# Editing an antibody Fv against acylphosphatase

The target is acylphosphatase from Cellvibrionaceae: MEIKKGWVSGRVQGVGFRYFTQQTAESLGLEGYAKNLSDGRVEVLLSGPSSRITEAQQALTLGPELARVSSVEWMDVDAESAMAGFRIL

The starting Fv, with heavy (H:) and light (L:) chains each numbered sequentially: VH: QVQLQQSGAEVMKPGASVKISCKGTGYDFTGYAMEWVKQRPGHGLERIGEIEPKYGDTNYNEKFRGKATFTADKSSKTAYMQLSSLTSEDSAVYYCARARTRDSKETYWGQGTSVTVSS VL: DVLMTQTPLSLPVSLGDQASISCRSSQSLVDSNGETLLEWYLQKPGQSPKLLIYKLSNRASGVPDRFSGSGSGTDFTLKISRVEAEDLGVYYCFQDGTTNPTFGGGTKLEIK

Structure prediction before any mutation:
Amino acid sequence: MEIKKGWVSGRVQGVGFRYFTQQTAESLGLEGYAKNLSDGRVEVLLSGPSSRITEAQQALTLGPELARVSSVEWMDVDAESAMAGFRIL
Amino acid sequence: QVQLQQSGAEVMKPGASVKISCKGTGYDFTGYAMEWVKQRPGHGLERIGEIEPKYGDTNYNEKFRGKATFTADKSSKTAYMQLSSLTSEDSAVYYCARARTRDSKETYWGQGTSVTVSS
Amino acid sequence: DVLMTQTPLSLPVSLGDQASISCRSSQSLVDSNGETLLEWYLQKPGQSPKLLIYKLSNRASGVPDRFSGSGSGTDFTLKISRVEAEDLGVYYCFQDGTTNPTFGGGTKLEIK
């Protein structure tokens, strides 16, 4: 079980990216959130099995068909408050 | 056949507000974001922003934040842009355009709506 | 914001000439999958813009092969191998890879 936090850059707001991330995470049994940042990025938290997080990370390099993902940065997170489900923020 | 039909030309006074409509037919309206583009006479194209109508997710060019407001009505398949506090600099042709998926070879634009702000 | 700089502003040509239009971006347009998110549009007088090229070099539907796009991550060129009357109008480059996609200033292709 791991926790990863990521920042997605590109044309990723106004294109359904957070909802794509939610659907991807739920299909993989992952918890966390997707949050629109004021600088235009989407912040993502993924919590769950390492192999499932890797699958989600790969999907997020592409995003939904309306998105244009220019880069994604990831970091390991040792602790976060417990969160149930996957939230859109 | 995909069609984007915009509302007609508007002549407005400074300080007023105007609401432009864009009705999308011939496709799944909720499957695509709607983009808005400004073109001043003799000037180039300037993207204002977009709305994804399924969720109401919006993104604005910072220059137009507070000036433009997007809404969409799924039942009438119509996107709207409201421009507030009109000045002569808002006099332009405004286009709606259906956002392209990343591999689409097609583009769909409305016919344009002329807004004239006169004193 | 990504600045898109087009040159020239006006390009007078004779029919049958080759035409070349430049576009420069203030940052790389290469996405996380190695695609260059650069598009070209043509706006003919009295019409809405029409897509010519997407992802740097791919022709849109119905675009003749006399149109070609090329470039690097920040420097781009649209070439028209033999200009025809229906090619006249204003050409715009457009980047579609950031939160706020942006157009270039336009290049008017016109008869000498």
């Amino acid at each position: 079980m791991e926790i990863k936090k990521g920042w997605v850059s590109g044309r990723v707001q106004g294109v359904g990216f957070r909802y794509f991330t939610q659907q991807t995470a739920e299909s993989l049994g992952l918890e966390g959130y997707a949050k629109n940042l004021s600088d235009g990025r989407v912040e993502v938290l993924l919590s769950g099995p390492s192999s499932r997080i890797t699958e989600a990370q790969q999907a997020l390099t592409l995003g939904p068909e309306l998105a244009r993902v220019s880069s994604v940065e990831w970091m390991d997170v040792d602790a976060e408050s417990a969160m149930a489900g996957f939230r859109i923020l | 056949q995909v069609q984007l039909q915009q509302s007609g030309a508007e002549v407005m006074k400074p300080g007023a507000s105007v609401k432009i409509s864009c009705k999308g037919t011939g496709y799944d309206f909720t499957g695509y974001a709607m983009e808005w583009v400004k073109q001043r006479p003799g000037h180039g194209l300037e993207r204002i922003g977009e709305i994804e109508p399924k969720y109401g997710d919006t993104n604005y060019n910072e220059k137009f934040r507070g000036k433009a407001t997007f809404t969409a009505d799924k039942s009438s398949k119509t996107a709207y842009m409201q421009l507030s506090s009109l000045t002569s600099e808002d006099s332009a042709v405004y286009y709606c355009a259906r956002a392209r998926t990343r591999d689409s070879k097609e583009t769909y634009w409305g016919q344009g709506t002329s807004v004239t702000v006169s004193s | 914001d990504v600045l898109m700089t087009q040159t020239p502003l006006s390009l007078p040509v004779s029919l049958g000439d080759q035409a070349s239009i430049s576009c420069r971006s203030s940052q790389s347009l290469v996405d996380s999958n190695g695609e260059t998110l650069l598009e070209w549009y043509l706006q003919k007088p009295g019409q809405s813009p029409k897509l010519l090229i997407y992802k740097l070099s791919n022709r849109a539907s119905g675009v003749p092969d006399r149109f070609s796009g090329s470039g690097s991550g920040t420097d781009f060129t649209l070439k028209i191998s033999r200009v025809e009357a229906e090619d006249l109008g204003v050409y715009y480059c457009f980047q579609d890879g950031t939160t706020n996609p942006t157009f270039g200033g336009g290049t008017k292709l016109e008869i000498k």

All structures and effects here are computed predictions, with nothing measured in an experiment.

## H:T58R + L:P101I

H:T58 grazes the target's G14, and L:P101 rests against its R11 (target residues carry no prefix). Predicted binding is essentially unchanged, so the starting Fv remains the working design. Both replacements keep those contacts. The H:E50 salt bridge to R11 disappears, perhaps offset by new hydrogen bonds from H:D57 and L:T99 to the target backbone.

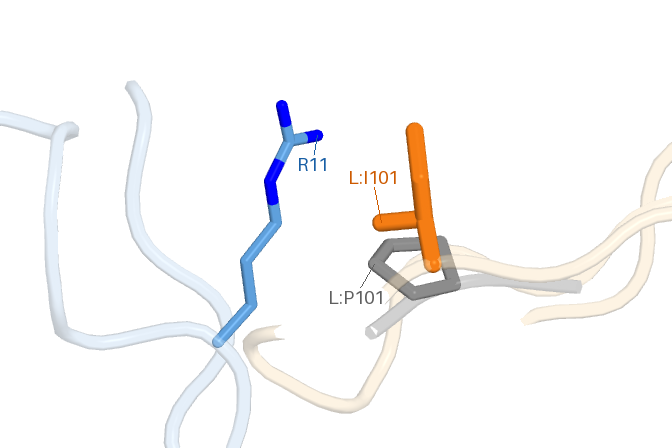
L:P101I beside R11, with the old side chain in gray, the new one in orange and the target in blue. Here and below, any dashes link polar atoms that lie close in one sampled model; the text goes by what most predictions agree on, which may be fewer bonds.

## H:N59A + H:T101D

H:N59 lies against Q13, and H:T101 against E65. This mutant is predicted to weaken binding. Alanine still reaches Q13, but aspartate leaves E65, and neighboring H:R102 loses part of its hold. Repulsion between the acidic side chains is a plausible cause.

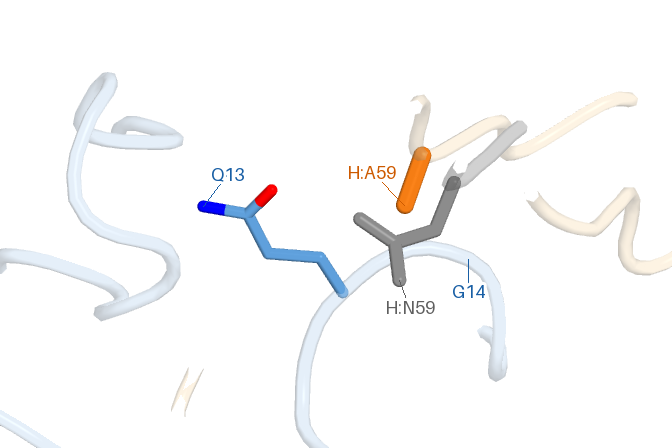
H:N59A with target residues Q13 and G14.

## H:E52R + L:P101A

H:E52 in CDR-H2 contacts V15, while L:P101 in CDR-L3 contacts R11. The modelled interface deteriorates sharply. No reliable pose emerges, so the contacts cannot tell us whether the charge reversal or the lost proline ring matters more.

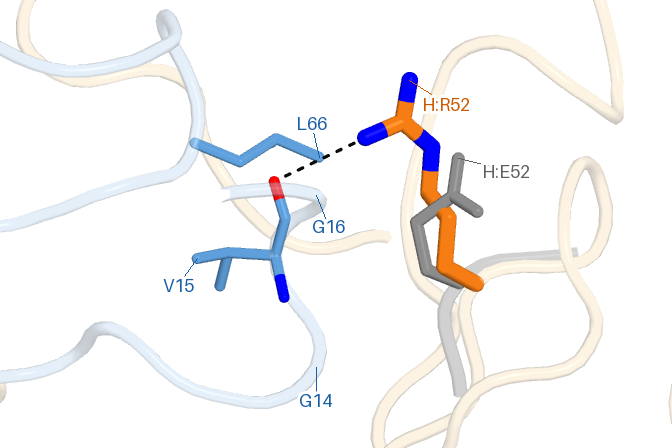
H:E52R with target residues G14, V15, G16 and L66.

## H:Y55I + L:D96L

H:Y55 leans on Y19, and L:D96 forms salt bridges with R11 and R68. Predicted binding is greatly reduced, and the Fv cannot be placed with confidence. Leucine cannot balance the arginines' charge, a likely cost, though losing the aromatic ring may also contribute.

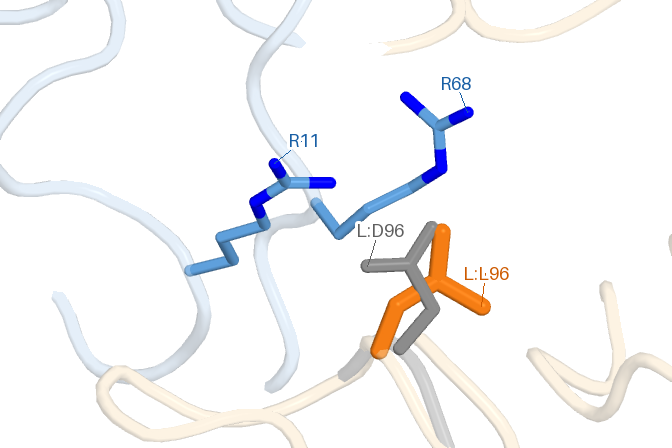
L:D96L with target residues R11 and R68.

## L:S32D + L:T98N

L:S32 in CDR-L1 hydrogen-bonds to the backbone of T61, V69 and S70, while L:T98 brushes G10 and R11. The pair is predicted to be damaging. Asparagine stays peripheral, but aspartate trades serine's bonds for contact with S71. Unlike a hydroxyl, a carboxylate cannot donate to backbone carbonyls, which may explain the loss.

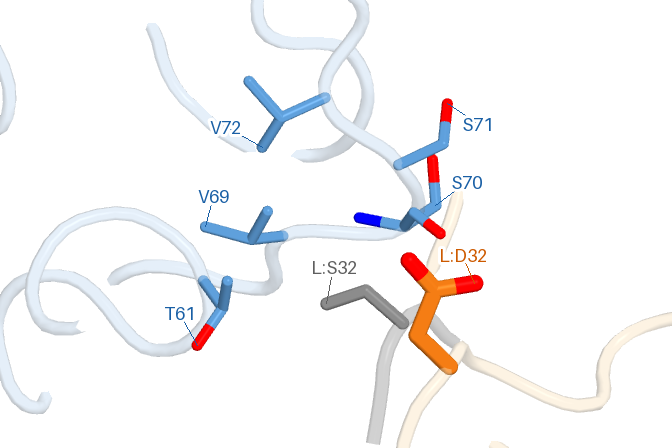
L:S32D with target residues T61, V69, S70 and S71.

## H:D103K + L:S32T

H:D103 in CDR-H3 has no stable target contact, and L:S32 bonds to the backbone of T61, V69 and S70. Predicted binding is greatly improved, and this mutant becomes the working design.

Threonine keeps the bonds to T61 and V69 and adds packing against V69 and S70. Lysine only skims E65. Elsewhere, H:A33 meets L66 and H:D57 gains bonds to the V15 and G16 backbone. The extra methyl may improve the fit, and a positive charge may suit E65 better, but neither edit is tested alone.

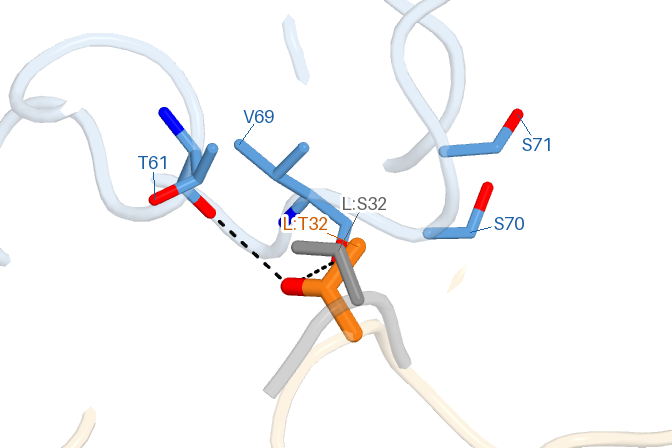
L:S32T with target residues T61, V69, S70 and S71.

## H:Y55W + H:D57L

H:Y55 touches Y19 and now hydrogen-bonds to Q23. H:D57 bonds to the G14–G16 backbone and pairs with R18. The edits are predicted to weaken binding severely, leaving no dependable pose. Leucine can reproduce none of aspartate's side-chain bonds, and tryptophan may fit poorly too.

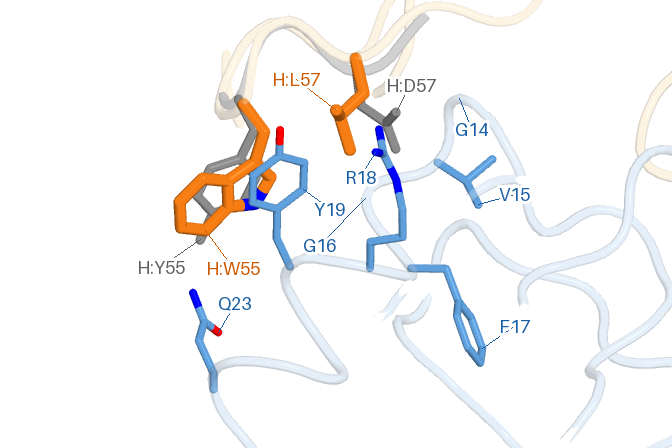
H:Y55W + H:D57L overlaid on the working design's pose, with target residues G14 to Y19 and Q23.

## H:Y32F + L:T99S

H:Y32 lightly contacts L66, while L:T99 hydrogen-bonds to the backbone of G10 and G40. This combination is predicted to be tolerated, but is not carried forward. Phenylalanine stays near L66, and serine keeps threonine's bonds while adding others to V12 and Q13. The retained hydroxyl at L:99 probably makes the methyl dispensable.

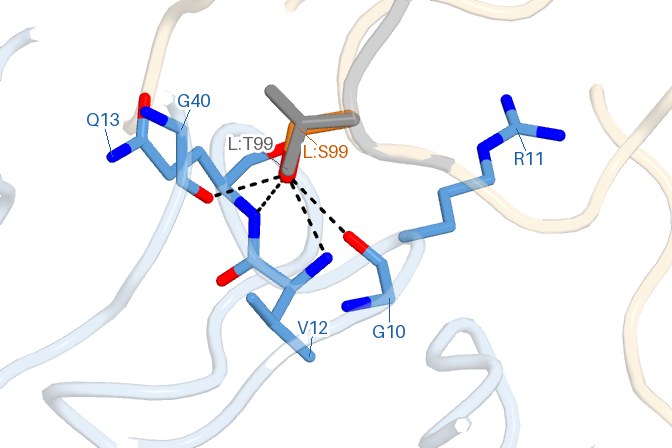
L:T99S with target residues G10 to Q13 and G40.

## L:D96Y + L:T99W

In CDR-L3, L:D96 pairs with R11 and R68, and L:T99 sits against G10, Q13 and G40. The modelled interface deteriorates badly, and the pose becomes uncertain. Large aromatics probably crowd this patch while removing a useful charge and a well-placed hydroxyl.

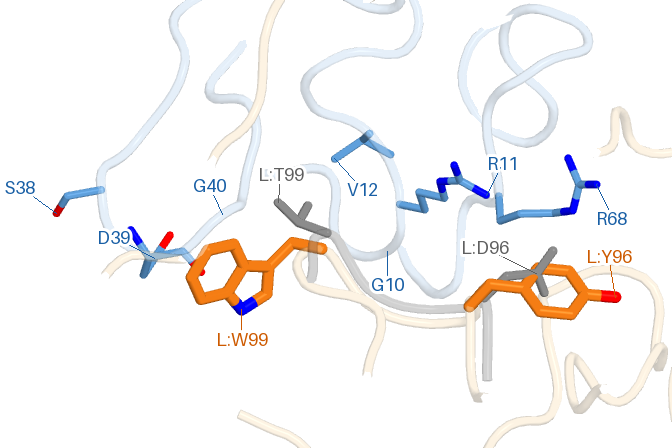
L:D96Y + L:T99W with target residues including G10, R11, G40 and R68.

## H:R102K + L:T99N

H:R102 hydrogen-bonds along the backbone of the L62–A67 segment, and L:T99 does so at G10 and G40. Predicted binding is reduced. Lysine loses the A67 bond and the packing against L62 and R68, while asparagine loses threonine's side-chain bonds. Either loss could account for the result.

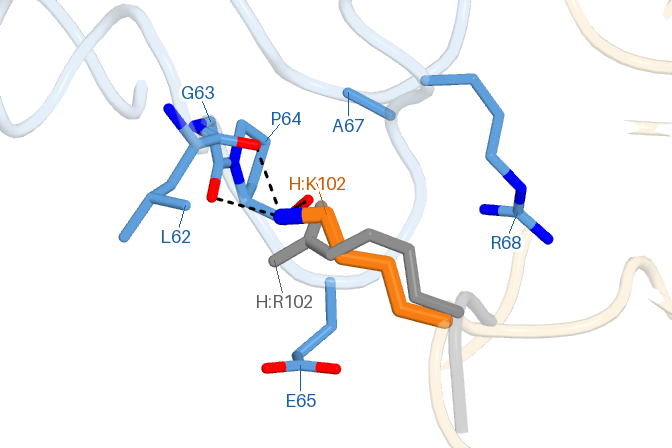
H:R102K with target residues L62 to E65, A67 and R68.

## H:Y55E + L:D31W

H:Y55 engages Y19 and Q23, whereas L:D31 only just reaches V69 and S70. The mutant is predicted to be highly damaging. Glutamate keeps Y19 but drops the Q23 bond. Tryptophan settles against R68 and S70, yet adjacent L:T32 loses bonds to T61 and V69, suggesting that the new bulk disturbs its neighbor.

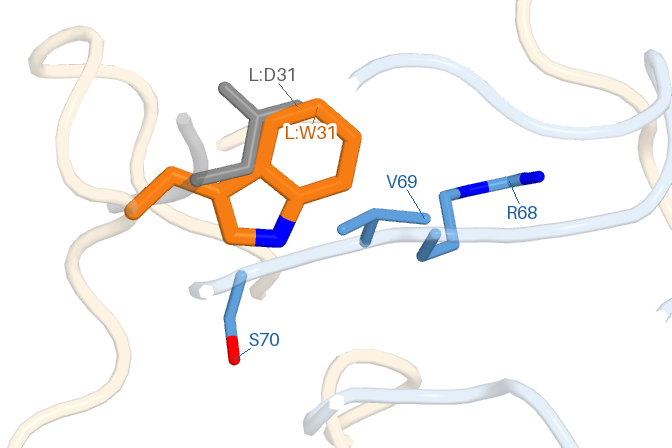
L:D31W with target residues R68, V69 and S70.

## H:A33L + H:R102L

H:A33 touches L66, and H:R102 grips the surrounding target backbone. The modelled interface deteriorates. H:L33 adds contact with V15, but H:L102 retains only packing against R68. The added hydrophobic contact apparently cannot repay the lost hydrogen bonds.

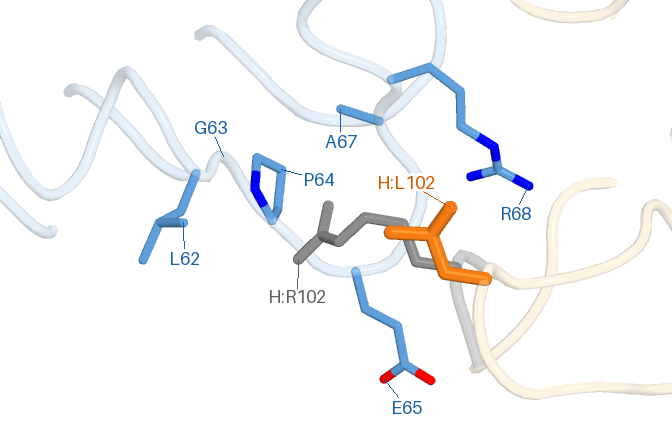
H:R102L with target residues L62 to E65, A67 and R68.

## H:D57E + H:A99L

H:D57 holds the G14–G16 backbone and R18, while H:A99 grazes R11. Predicted binding is sharply reduced. Glutamate preserves the salt bridge and the G16 bond but loses those to G14 and V15, and leucine finds no lasting partner. The target loop may need aspartate's shorter reach, although leucine could also be disturbing CDR-H3.

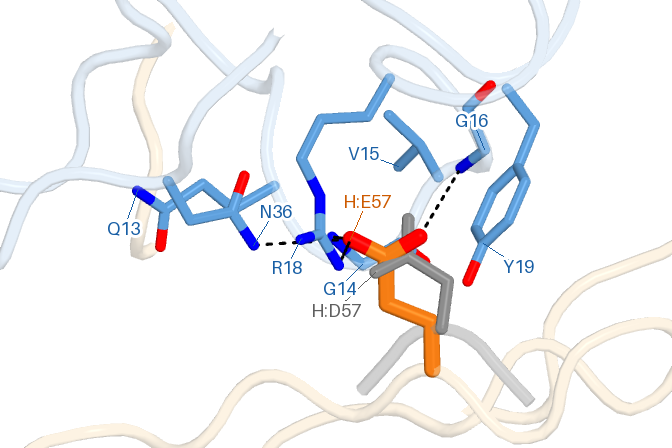
H:D57E with target residues including G14, V15, G16 and R18.

## H:Y55V + L:D96W

H:Y55 meets Y19 and Q23, and L:D96 bridges R11 and R68. Together the edits are predicted to weaken binding drastically. There is no trustworthy pose to inspect, but removing the arginines' acidic partner is again a suspect, alongside the lost tyrosine.

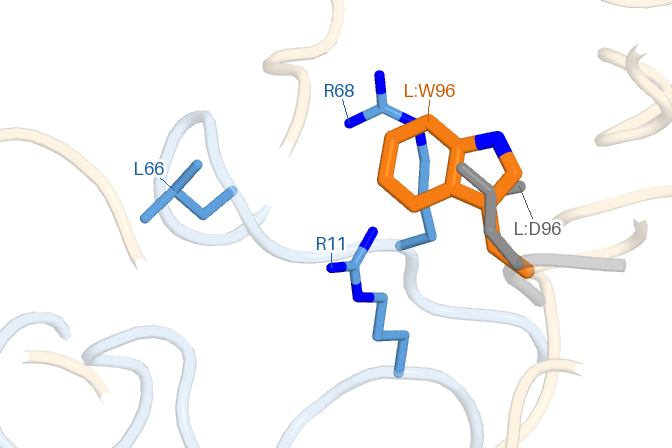
L:D96W with target residues R11, L66 and R68.

## H:E52I + H:Y55F

H:E52 rests on V15, and H:Y55 contacts Y19 and Q23. The modelled interface deteriorates greatly, with no well-defined pose. Phenylalanine keeps the ring, so the missing hydroxyl, the missing glutamate or both may be responsible.

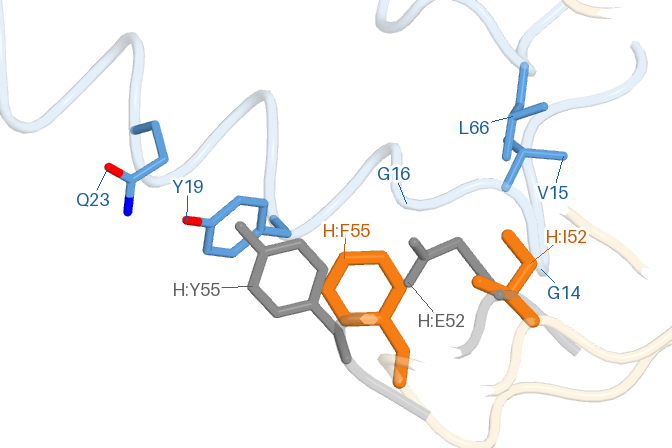
H:E52I + H:Y55F with target residues including V15, Y19 and Q23.

## H:K103R + L:T32V

H:K103 skims E65, while L:T32 bonds to T61 and V69 and nestles against V69 and S70. Predicted binding is about the same, and the working design stands. Arginine remains near E65, and valine keeps the packing without the hydroxyl's bonds. This suggests that a small branched shape is enough at L:32.

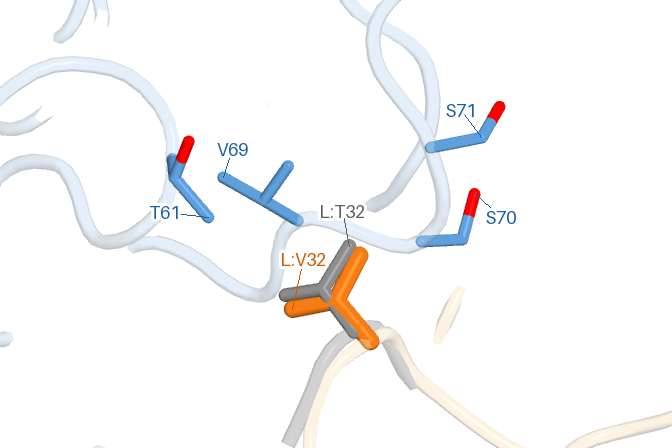
L:T32V with target residues T61, V69, S70 and S71.

## H:D28T + H:T58I

H:D28 in CDR-H1 makes no persistent contact, and H:T58 brushes G14. The pair is predicted to be advantageous, and both edits join the working design. Neither new residue adds a contact, though H:K103 now presses against E65 and H:A33 leaves L66. These shifts do not clearly explain the gain.

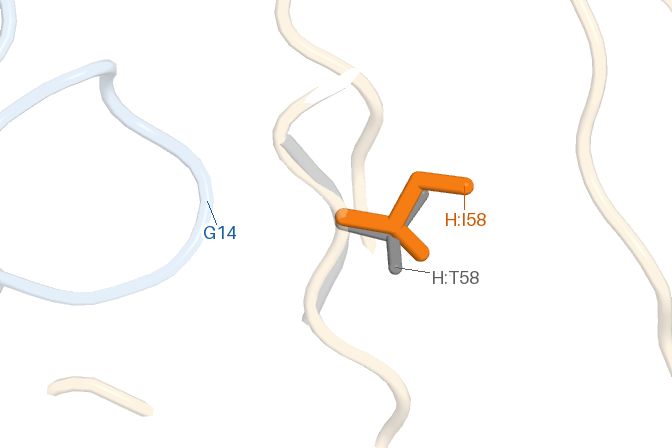
H:T58I with target residue G14.

## H:E52D + H:R102K

H:E52 contacts V15, and H:R102 bonds along the L62–A67 backbone. This mutant is predicted to be strongly damaging. Aspartate keeps V15 and gains a bond to G16, but lysine loses the A67 bond and arginine's packing, and H:K103 loses its salt bridge to E65. Both edits preserve charge, so side-chain geometry probably matters.

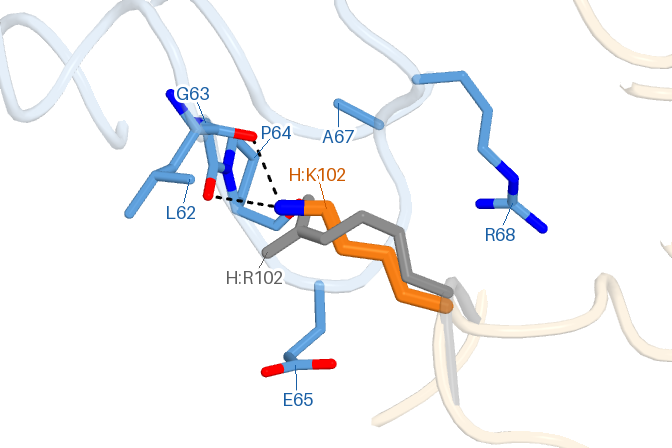
H:R102K with target residues L62 to E65, A67 and R68.

## The final design: H:D28T + H:T58I + H:D103K + L:S32T

The best design has a confidently modelled interface and greatly improved predicted binding over the start: VH: QVQLQQSGAEVMKPGASVKISCKGTGYTFTGYAMEWVKQRPGHGLERIGEIEPKYGDINYNEKFRGKATFTADKSSKTAYMQLSSLTSEDSAVYYCARARTRKSKETYWGQGTSVTVSS VL: DVLMTQTPLSLPVSLGDQASISCRSSQSLVDTNGETLLEWYLQKPGQSPKLLIYKLSNRASGVPDRFSGSGSGTDFTLKISRVEAEDLGVYYCFQDGTTNPTFGGGTKLEIK

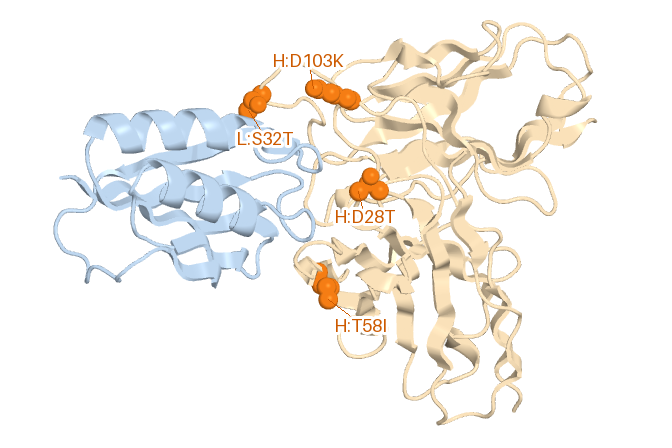
The final complex, with the target in pale blue, the binder in pale orange and the edited side chains as orange spheres.

## What this target wants

The predictions favor acidic partners for the target's arginines: H:E35 and H:E50 for R11, L:D96 for R11 and R68, and H:D57 for R18. They also favor side chains that hydrogen-bond to exposed backbone. That means aspartate at H:57 for the loop around V15 and G16, arginine at H:102 for L62–A67, and serine or threonine at L:99 for G10 and G40.

Around these, the preferred models have threonine or valine at L:32 against V69 and S70, and lysine or arginine at H:103 near E65. They retain H:E52 against V15 and H:Y55 against Y19 and Q23.

Because the edits come in pairs, each position's role is an inference. Still, the predictions argue against hydrophobic replacements for the charged anchors, acids at H:101 or L:32, and tryptophan at L:31 or L:99. Even charge-preserving swaps at H:57 and H:102 give up modelled backbone bonds, so length and shape deserve as much attention as charge.